Researcher: The target is a Pseudomonas tail fiber assembly protein: MNVYAQINDAKVVEIIPPYVNESGEAVPIEQRYTPEFVQTLVDITDVNPRPLEGWTYDGSVFAAPVPYVPTAAEIIERNTQQRASLMNGAAQSMSPVMVSLQLGNATEEEVAIAKDWQGYYRALKEVDVSLAEPDWPEAPPHI

The starting minibinder is: SRRAVEEAEEFFADELRRLLELYAGRGEEARRQVRRFFEKAIERAGPEVARWLRRQQARVERALSQ

Co-folded model of the target and the binder:
């Protein structure tokens, strides 16, 4: 009895099992569906290993999906952009306190907040951007 | 042909019956699965079978609303 894979955009989107009627007869795929739909199907009855949903099909070969693996350069670029974004956020969080410091009227709490954000900013500079999962410091509580 | 239409209708009727048995007592999940079943079946069927499927859908969805 035949098993089919429906292909869309070079991917297996559905597995279509065999059908047997009440008389015990296998019903051909062309009796179940339109010619247009049948043209999207590939007979996988004898394909080993058996393809599953999400597999790729190039017209000849089924392959299990390969997870995307970024290059070292892509990892560094991604992490460098993340670090820059976090540093900009830290600068924005410090901005109101920096005004108070410049005017000479910062409270003790504002000074403590500024020190916490400065420590975070310095920790961000030390992050190894070449790691797949860098050790990102935890931001201080924000106001 | 008429035989081909009858074979296709029997196939979809059998698939629908199995679906209703699988989701018996599942309330909203059964209604969602029935709707998805008919949407896919009508898209894949020839025009005569699709018209028959739309009639079956109306009957089944009405029954599930009660």
């Amino acid at each position: 009895m035949n098993v089919y894979a429906q292909i869309n955009d070079a991917k297996v989107v559905e597995i279509i099992p065999p059908y047997v009627n009440e008389s015990g007869e296998a019903v051909p795929i062309e009796q179940r569906y339109t010619p247009e739909f049948v043209q999207t199907l590939v007979d996988i009855t004898d394909v080993n290993p058996r393809p599953l949903e999400g597999w790729t099909y190039d017209g000849s070969v089924f392959a299990a999906p390969v997870p995307y693996v970024p290059t070292a350069a892509e990892i560094i670029e991604r992490n460098t952009q993340q670090r820059a974004s976090l540093m900009n956020g830290a600068a924005q969080s410090m901005s109101p306190v920096m005004v108070s410091l410049q005017l000479g009227n910062a409270t003790e709490e504002e000074v403590a907040i500024a020190k916490d954000w400065q420590g975070y900013y310095r920790a961000l500079k030390e992050v190894d951007v070449s790691l797949a999962e860098p050790d990102w410091p935890e931001a201080p509580p924000h106001i | 042909s008429r035989r081909a239409v009858e074979e296709a209708e029997e196939f979809f009727a059998d698939e629908l019956r199995r679906l209703l048995e699988l989701y018996a007592g599942r309330g909203e999940e059964a209604r969602r699965q029935v709707r998805r079943f008919f949407e896919k079946a009508i898209e894949r069927a020839g025009p005569e079978v699709a018209r028959w499927l739309r009639r079956q859908q109306a009957r089944v969805e009405r029954a599930l609303s009660q």

Modeller: All structures and binding changes here are computed predictions, not laboratory measurements.

Researcher: The first step is phenylalanine 11 to tryptophan, in the binder's first helix. Phe11 rests against target Tyr19, Arg32 and Tyr33. Does this compromise binding relative to the parent sequence?

Modeller: Yes, predicted binding falls. The variant has no reliable placement on the target, so there are no new contacts to explain why.

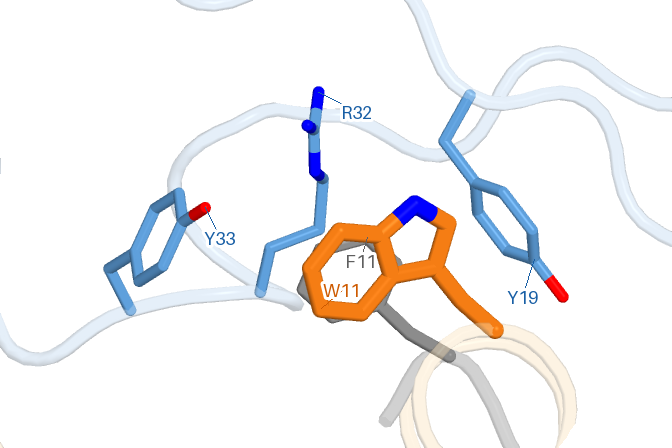
Phenylalanine 11 to tryptophan beside Tyr19, Arg32 and Tyr33, with the old side chain gray, the new one orange and target residues blue. Throughout, dashed lines are the polar contacts of just the one model drawn; only those that persist from model to model count as bonds in the text.

Researcher: Next come arginine 44 to isoleucine and alanine 45 to tyrosine. In the second helix, Arg44 forms a salt bridge with target Glu14, lies against Tyr33 and Phe37, and hydrogen-bonds to Thr34, backbone to backbone. Ala45, in a loop, grazes Thr34. Should I expect a boost?

Modeller: No, expect a decline, with no dependable bound arrangement. Losing the salt bridge may matter, but either replacement could be responsible.

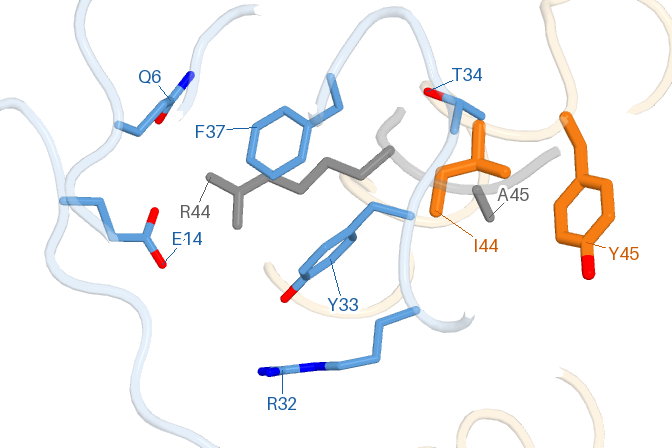
Arginine 44 to isoleucine and alanine 45 to tyrosine near target Glu14, Tyr33, Thr34 and Phe37.

Researcher: Quick check on arginine 44 to isoleucine alone: gain, loss or wash?

Modeller: A predicted loss, again with uncertain placement. Isoleucine is hydrophobic but probably cannot substitute for a long side chain that both lines aromatic rings and delivers a positive charge to target Glu14.

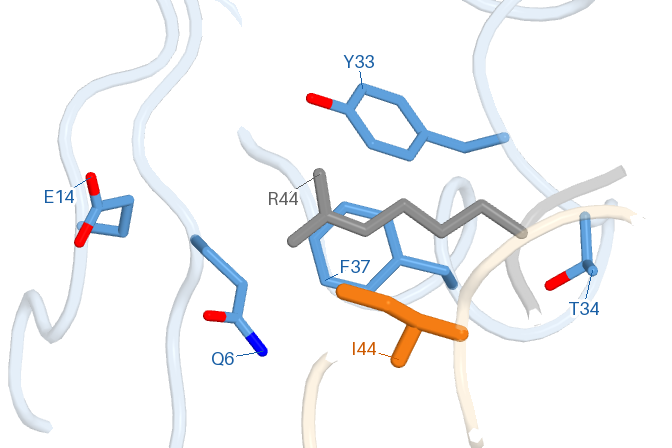
Arginine 44 to isoleucine near target Glu14, Tyr33 and Phe37.

Researcher: What is the impact of phenylalanine 11 to arginine, at the spot touching target Tyr19, Arg32 and Tyr33?

Modeller: Computed binding strength decreases, and no convincing complex emerges. Arginine gives up the aromatic ring and would bring positive charge near target Arg32, both plausible costs.

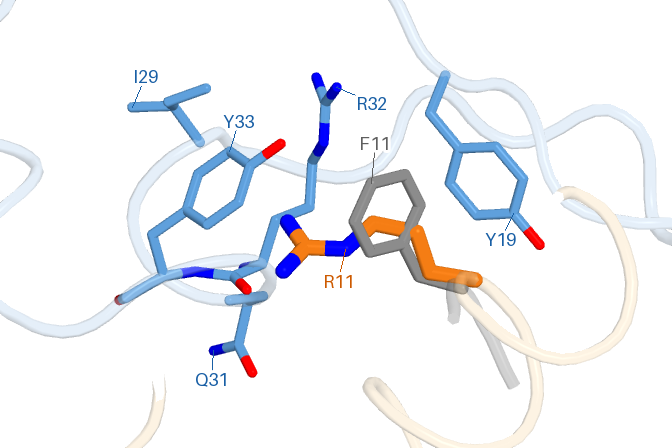
Phenylalanine 11 to arginine beside target Tyr19, Arg32 and Tyr33.

Researcher: I'm considering aspartate 14 to glutamate with glutamate 15 to leucine, in the first helix. Asp14 touches and hydrogen-bonds to target Tyr19, near the like-charged Glu22. Glu15 only brushes Tyr19. Worth it?

Modeller: Probably not; binding is predicted to fall, and the binder's position is unclear. Glutamate's extra length might spoil the hydrogen bond, though leucine's effect cannot be separated out.

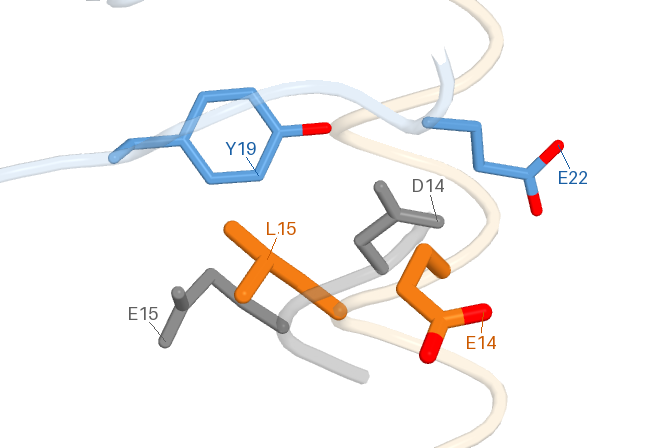
Aspartate 14 to glutamate and glutamate 15 to leucine near target Tyr19 and Glu22.

Researcher: Glu10, in the same helix, sits near the negative charge of target Glu22. Does glutamate 10 to tyrosine compromise binding?

Modeller: Yes, it is predicted to, leaving no trustworthy fit. Removing a possible repulsion is apparently not enough, and the contacts do not explain the decline.

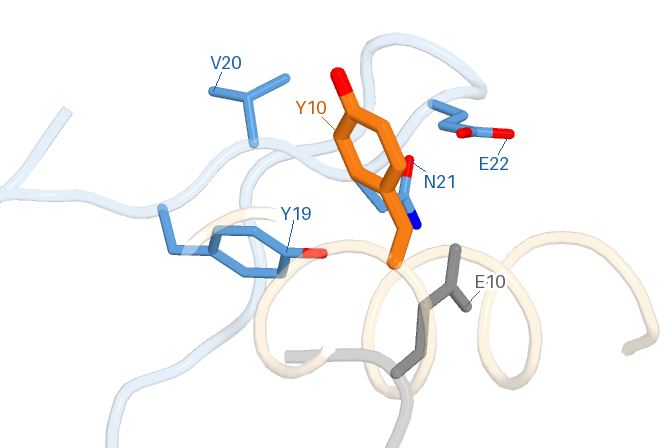
Glutamate 10 to tyrosine near target Tyr19, Asn21 and Glu22.

Researcher: Take phenylalanine 12 to leucine with lysine 40 to threonine. Phe12 leans on target Tyr33 from the first helix, and Lys40 forms a salt bridge with target Glu14 from the second. Should I expect stronger binding?

Modeller: No, expect weaker binding and an ill-defined complex. An aromatic contact and a charge pair are removed together, and either could matter.

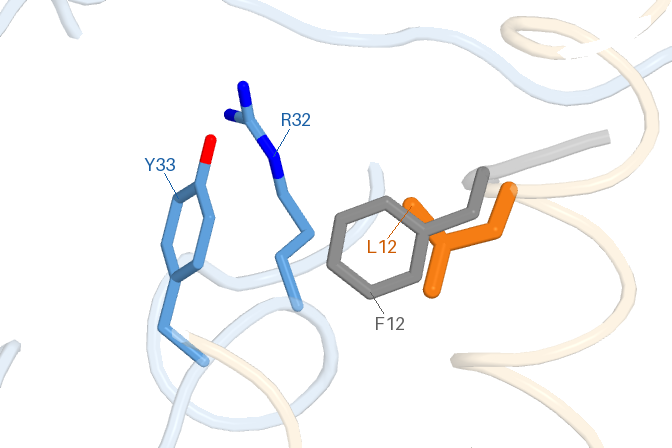
Phenylalanine 12 to leucine beside target Arg32 and Tyr33.

Researcher: Arginine 44 to tyrosine changes the residue spanning target Glu14, Tyr33 and Phe37. Gain, loss or wash?

Modeller: A computed loss, with no clear docking position. Tyrosine could suit the aromatic neighbours, but like isoleucine it cannot form the salt bridge, which suggests the charge matters.

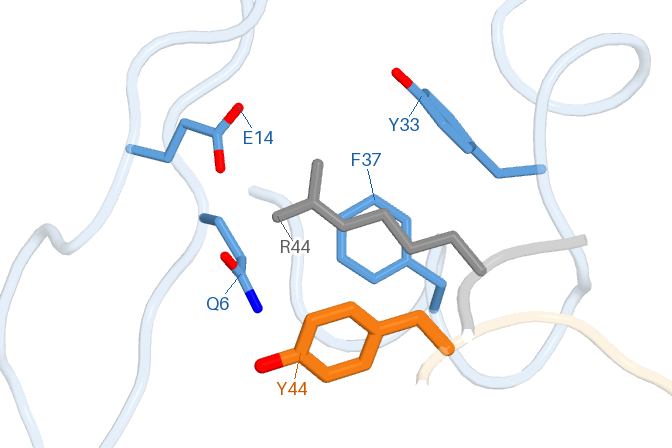
Arginine 44 to tyrosine near target Glu14, Tyr33 and Phe37.

Researcher: Gly46, in the binder's loop, makes only glancing contact with target Thr34. How does glycine 46 to histidine affect binding?

Modeller: Predicted binding strength increases greatly, and this becomes the parent sequence. His46 lies against target Tyr33 and hydrogen-bonds to the backbone of Glu30 and Tyr33. A polar ring offering both packing and hydrogen bonds probably anchors the loop where glycine had no side chain. Elsewhere, binder Arg44 gains a hydrogen bond to target Gln6, while binder Glu7 comes near the like-charged target Glu25.

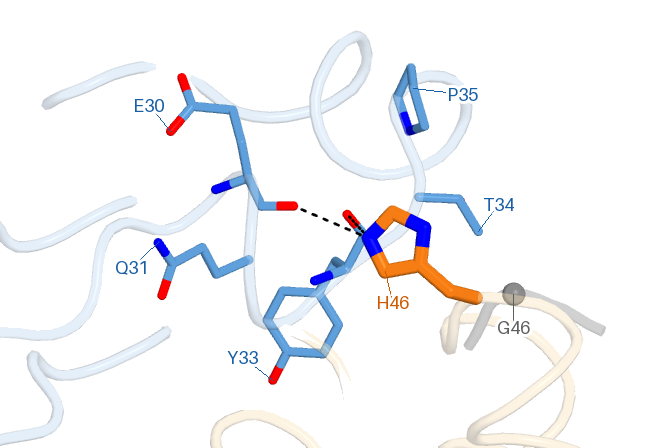
Glycine 46 to histidine beside target Glu30, Tyr33 and Thr34.

Researcher: What about glutamate 10 to tryptophan with alanine 45 to phenylalanine? Glu10 now skims target Tyr19, and Ala45 skims Arg32 and Thr34. Worth it?

Modeller: Probably not; a steep fall in binding is predicted, with no credible placement. These marginal sites may lack room for large rings, but neither replacement is isolated.

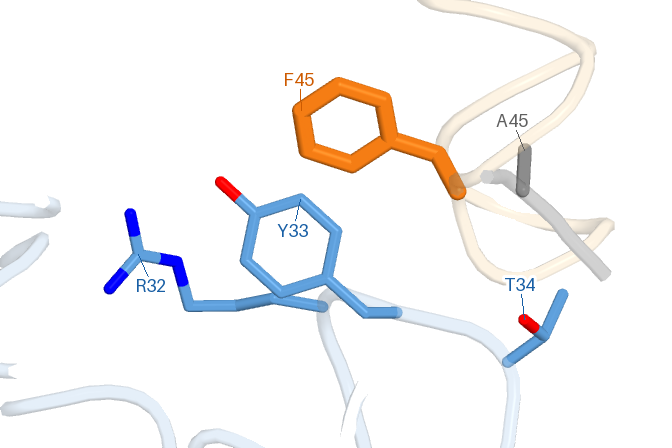
Alanine 45 to phenylalanine near target Arg32, Tyr33 and Thr34.

Researcher: This step pairs arginine 3 to lysine with glutamate 7 to aspartate, early in the first helix. Arg3 has no lasting target contact, and Glu7 is near target Glu25. Does it compromise binding?

Modeller: No, it is a predicted improvement, and both replacements carry forward. Lys3 forms a salt bridge with target Glu25. Asp7 remains near that acid but hydrogen-bonds to Asn21 and touches Val27. Binder Ala4 also meets target Gln31, and binder Glu10 engages Tyr19 and Asn21. The shorter side chains may let this helix settle against the target's loop, though the credit cannot be divided.

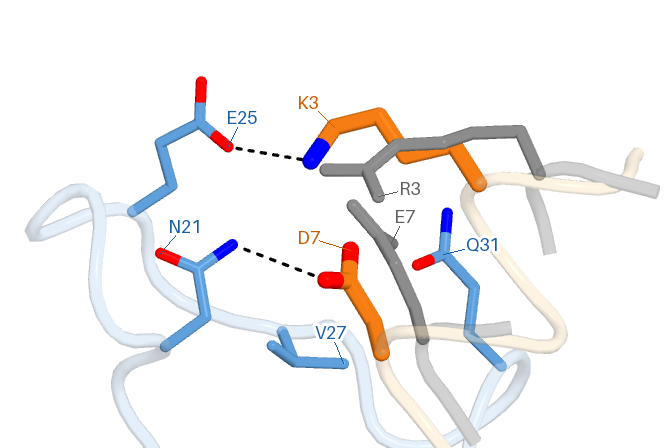
Arginine 3 to lysine and glutamate 7 to aspartate near target Asn21, Glu25 and Val27.

Researcher: Now glutamate 10 to tyrosine with phenylalanine 11 to glutamate. Glu10 hydrogen-bonds to target Tyr19 and the Glu22 backbone, touching Asn21 and the like-charged Glu22. Phe11 still contacts Tyr19, Arg32 and Tyr33. Should I expect a boost?

Modeller: No, expect a sharp decline and no well-defined complex. As with arginine, a charge at 11 probably makes a poor substitute for the ring, but tyrosine at 10 was also unfavorable alone.

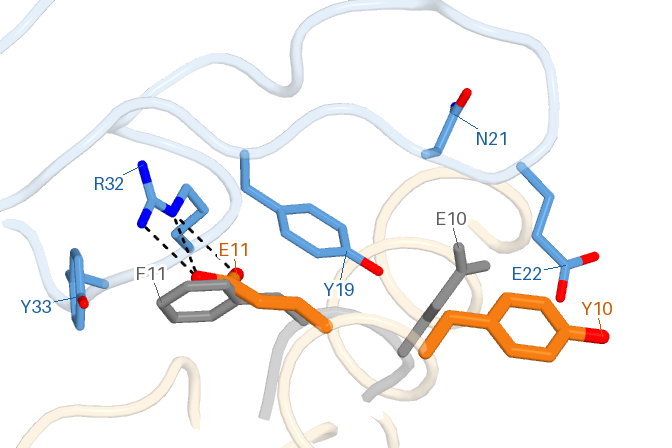
Glutamate 10 to tyrosine and phenylalanine 11 to glutamate near target Tyr19, Glu22, Arg32 and Tyr33.

Researcher: Ala4, in the first helix, touches target Gln31. Alanine 4 to lysine: gain, loss or wash?

Modeller: A predicted wash, so the parent sequence stays. Lys4 keeps that contact and finds no charged partner, suggesting its extra length contributes little.

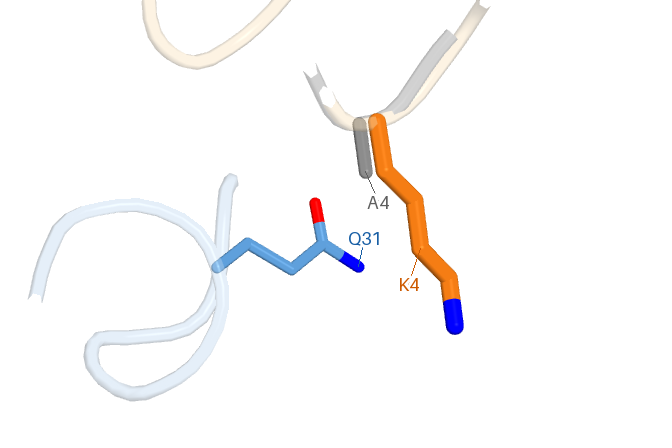
Alanine 4 to lysine beside target Gln31.

Researcher: What is the impact of lysine 40 to arginine with arginine 44 to histidine? Both current residues form salt bridges with target Glu14, and Arg44 also contacts Tyr33, Thr34 and Phe37.

Modeller: Modelled binding strength decreases heavily, and the placement becomes unreliable. Histidine is shorter and mostly neutral, consistent with position 44 needing reach and charge, although Arg40 may contribute.

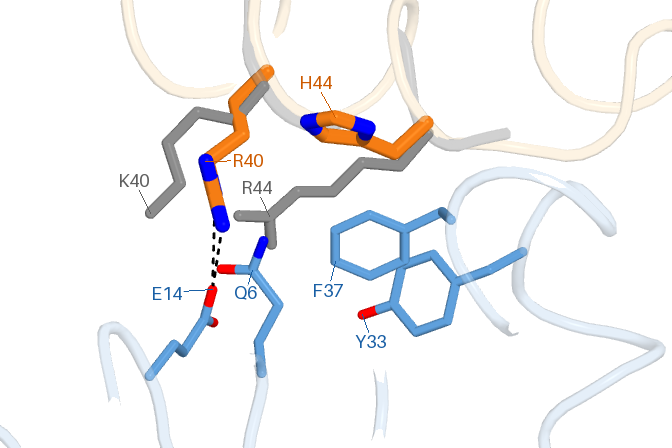
Lysine 40 to arginine and arginine 44 to histidine near target Glu14, Tyr33 and Phe37.

Researcher: I'm considering glutamate 10 to glutamine with phenylalanine 11 to tryptophan. Glu10 has its hydrogen bonds to target Tyr19 and the Glu22 backbone, and Phe11 sits against Tyr19, Arg32 and Tyr33. Worth it?

Modeller: Probably, yes. A gain in binding is predicted, and both join the parent sequence. Trp11 keeps those contacts, reaches target Ile16 and Pro17, and hydrogen-bonds to Tyr33. Gln10 only grazes Tyr19, giving up the hydrogen bonds but also the charge near Glu22. Binder Asp7 and Arg44 add contacts with target Asn21 and Thr34, respectively. The larger ring may fill this patch better, but tryptophan was unfavorable in the starting design, so any benefit seems to depend on Gln10 or the earlier replacements.

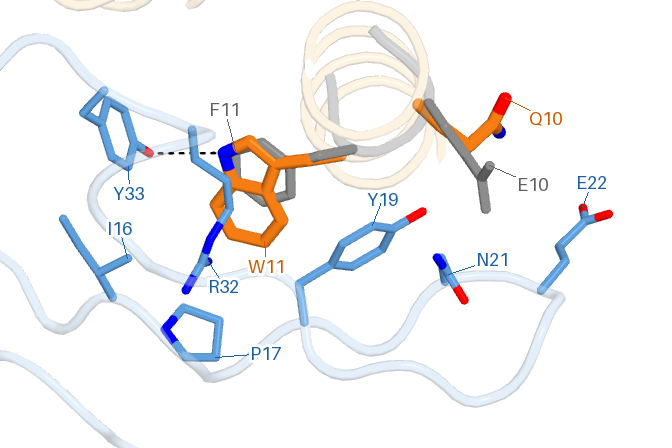
Glutamate 10 to glutamine and phenylalanine 11 to tryptophan near target Ile16, Pro17, Tyr19 and Tyr33.

Researcher: Take lysine 3 to tyrosine with glutamine 10 to methionine. Lys3 pairs with target Glu25, and Gln10 brushes Tyr19. Does this compromise binding?

Modeller: Yes, severely, in the prediction. Tyr3 finds no stable contact, and Met10 still only brushes Tyr19. Binder Trp11 loses target Ile16, and binder Arg44 loses a hydrogen bond to Thr34. Without the salt bridge the helix may shift, though methionine could share the blame.

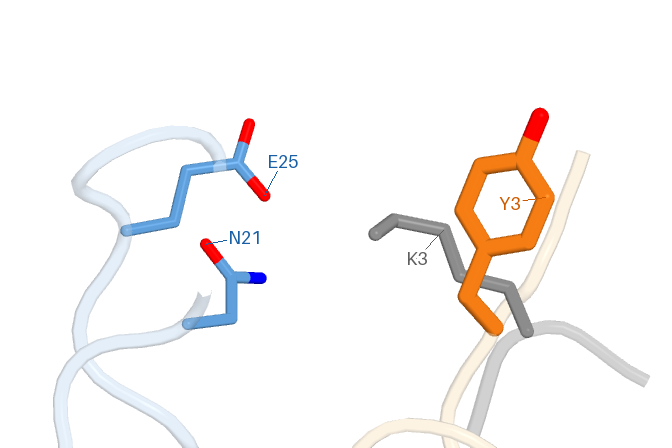
Lysine 3 to tyrosine near target Asn21 and Glu25.

Researcher: Which design is best overall?

Modeller: The one carrying Lys3, Asp7, Gln10, Trp11 and His46, with a confidently modelled interface and far better predicted binding than the start: SRKAVEDAEQWFADELRRLLELYAGRGEEARRQVRRFFEKAIERAHPEVARWLRRQQARVERALSQ

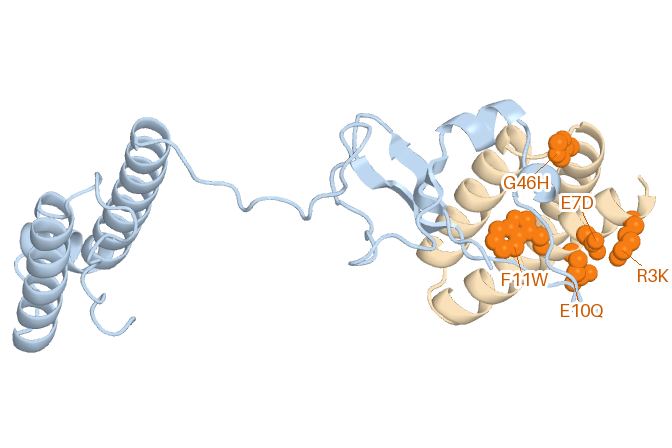
The final complex, with the target pale blue, the binder pale orange and side chains that differ from the start as orange spheres.

Researcher: What does this target want from a binder?

Modeller: The predictions favor rings around target Tyr33: binder Trp11, Phe12 and His46, with histidine also bonding to the target's backbone. They favor positive charges facing the target's acids, with Lys40 and especially Arg44 at Glu14, and Lys3 at Glu25. Short aspartates at binder positions 7 and 14 supply hydrogen bonds to target Asn21 and Tyr19. Several of these preferences rest on paired replacements, and tryptophan is favored only alongside the other retained changes.

They argue against charge at binder position 11, replacing Arg44 with isoleucine, tyrosine or histidine, and large rings at 10. Rings at 45 also look unpromising, though they appear only in pairs.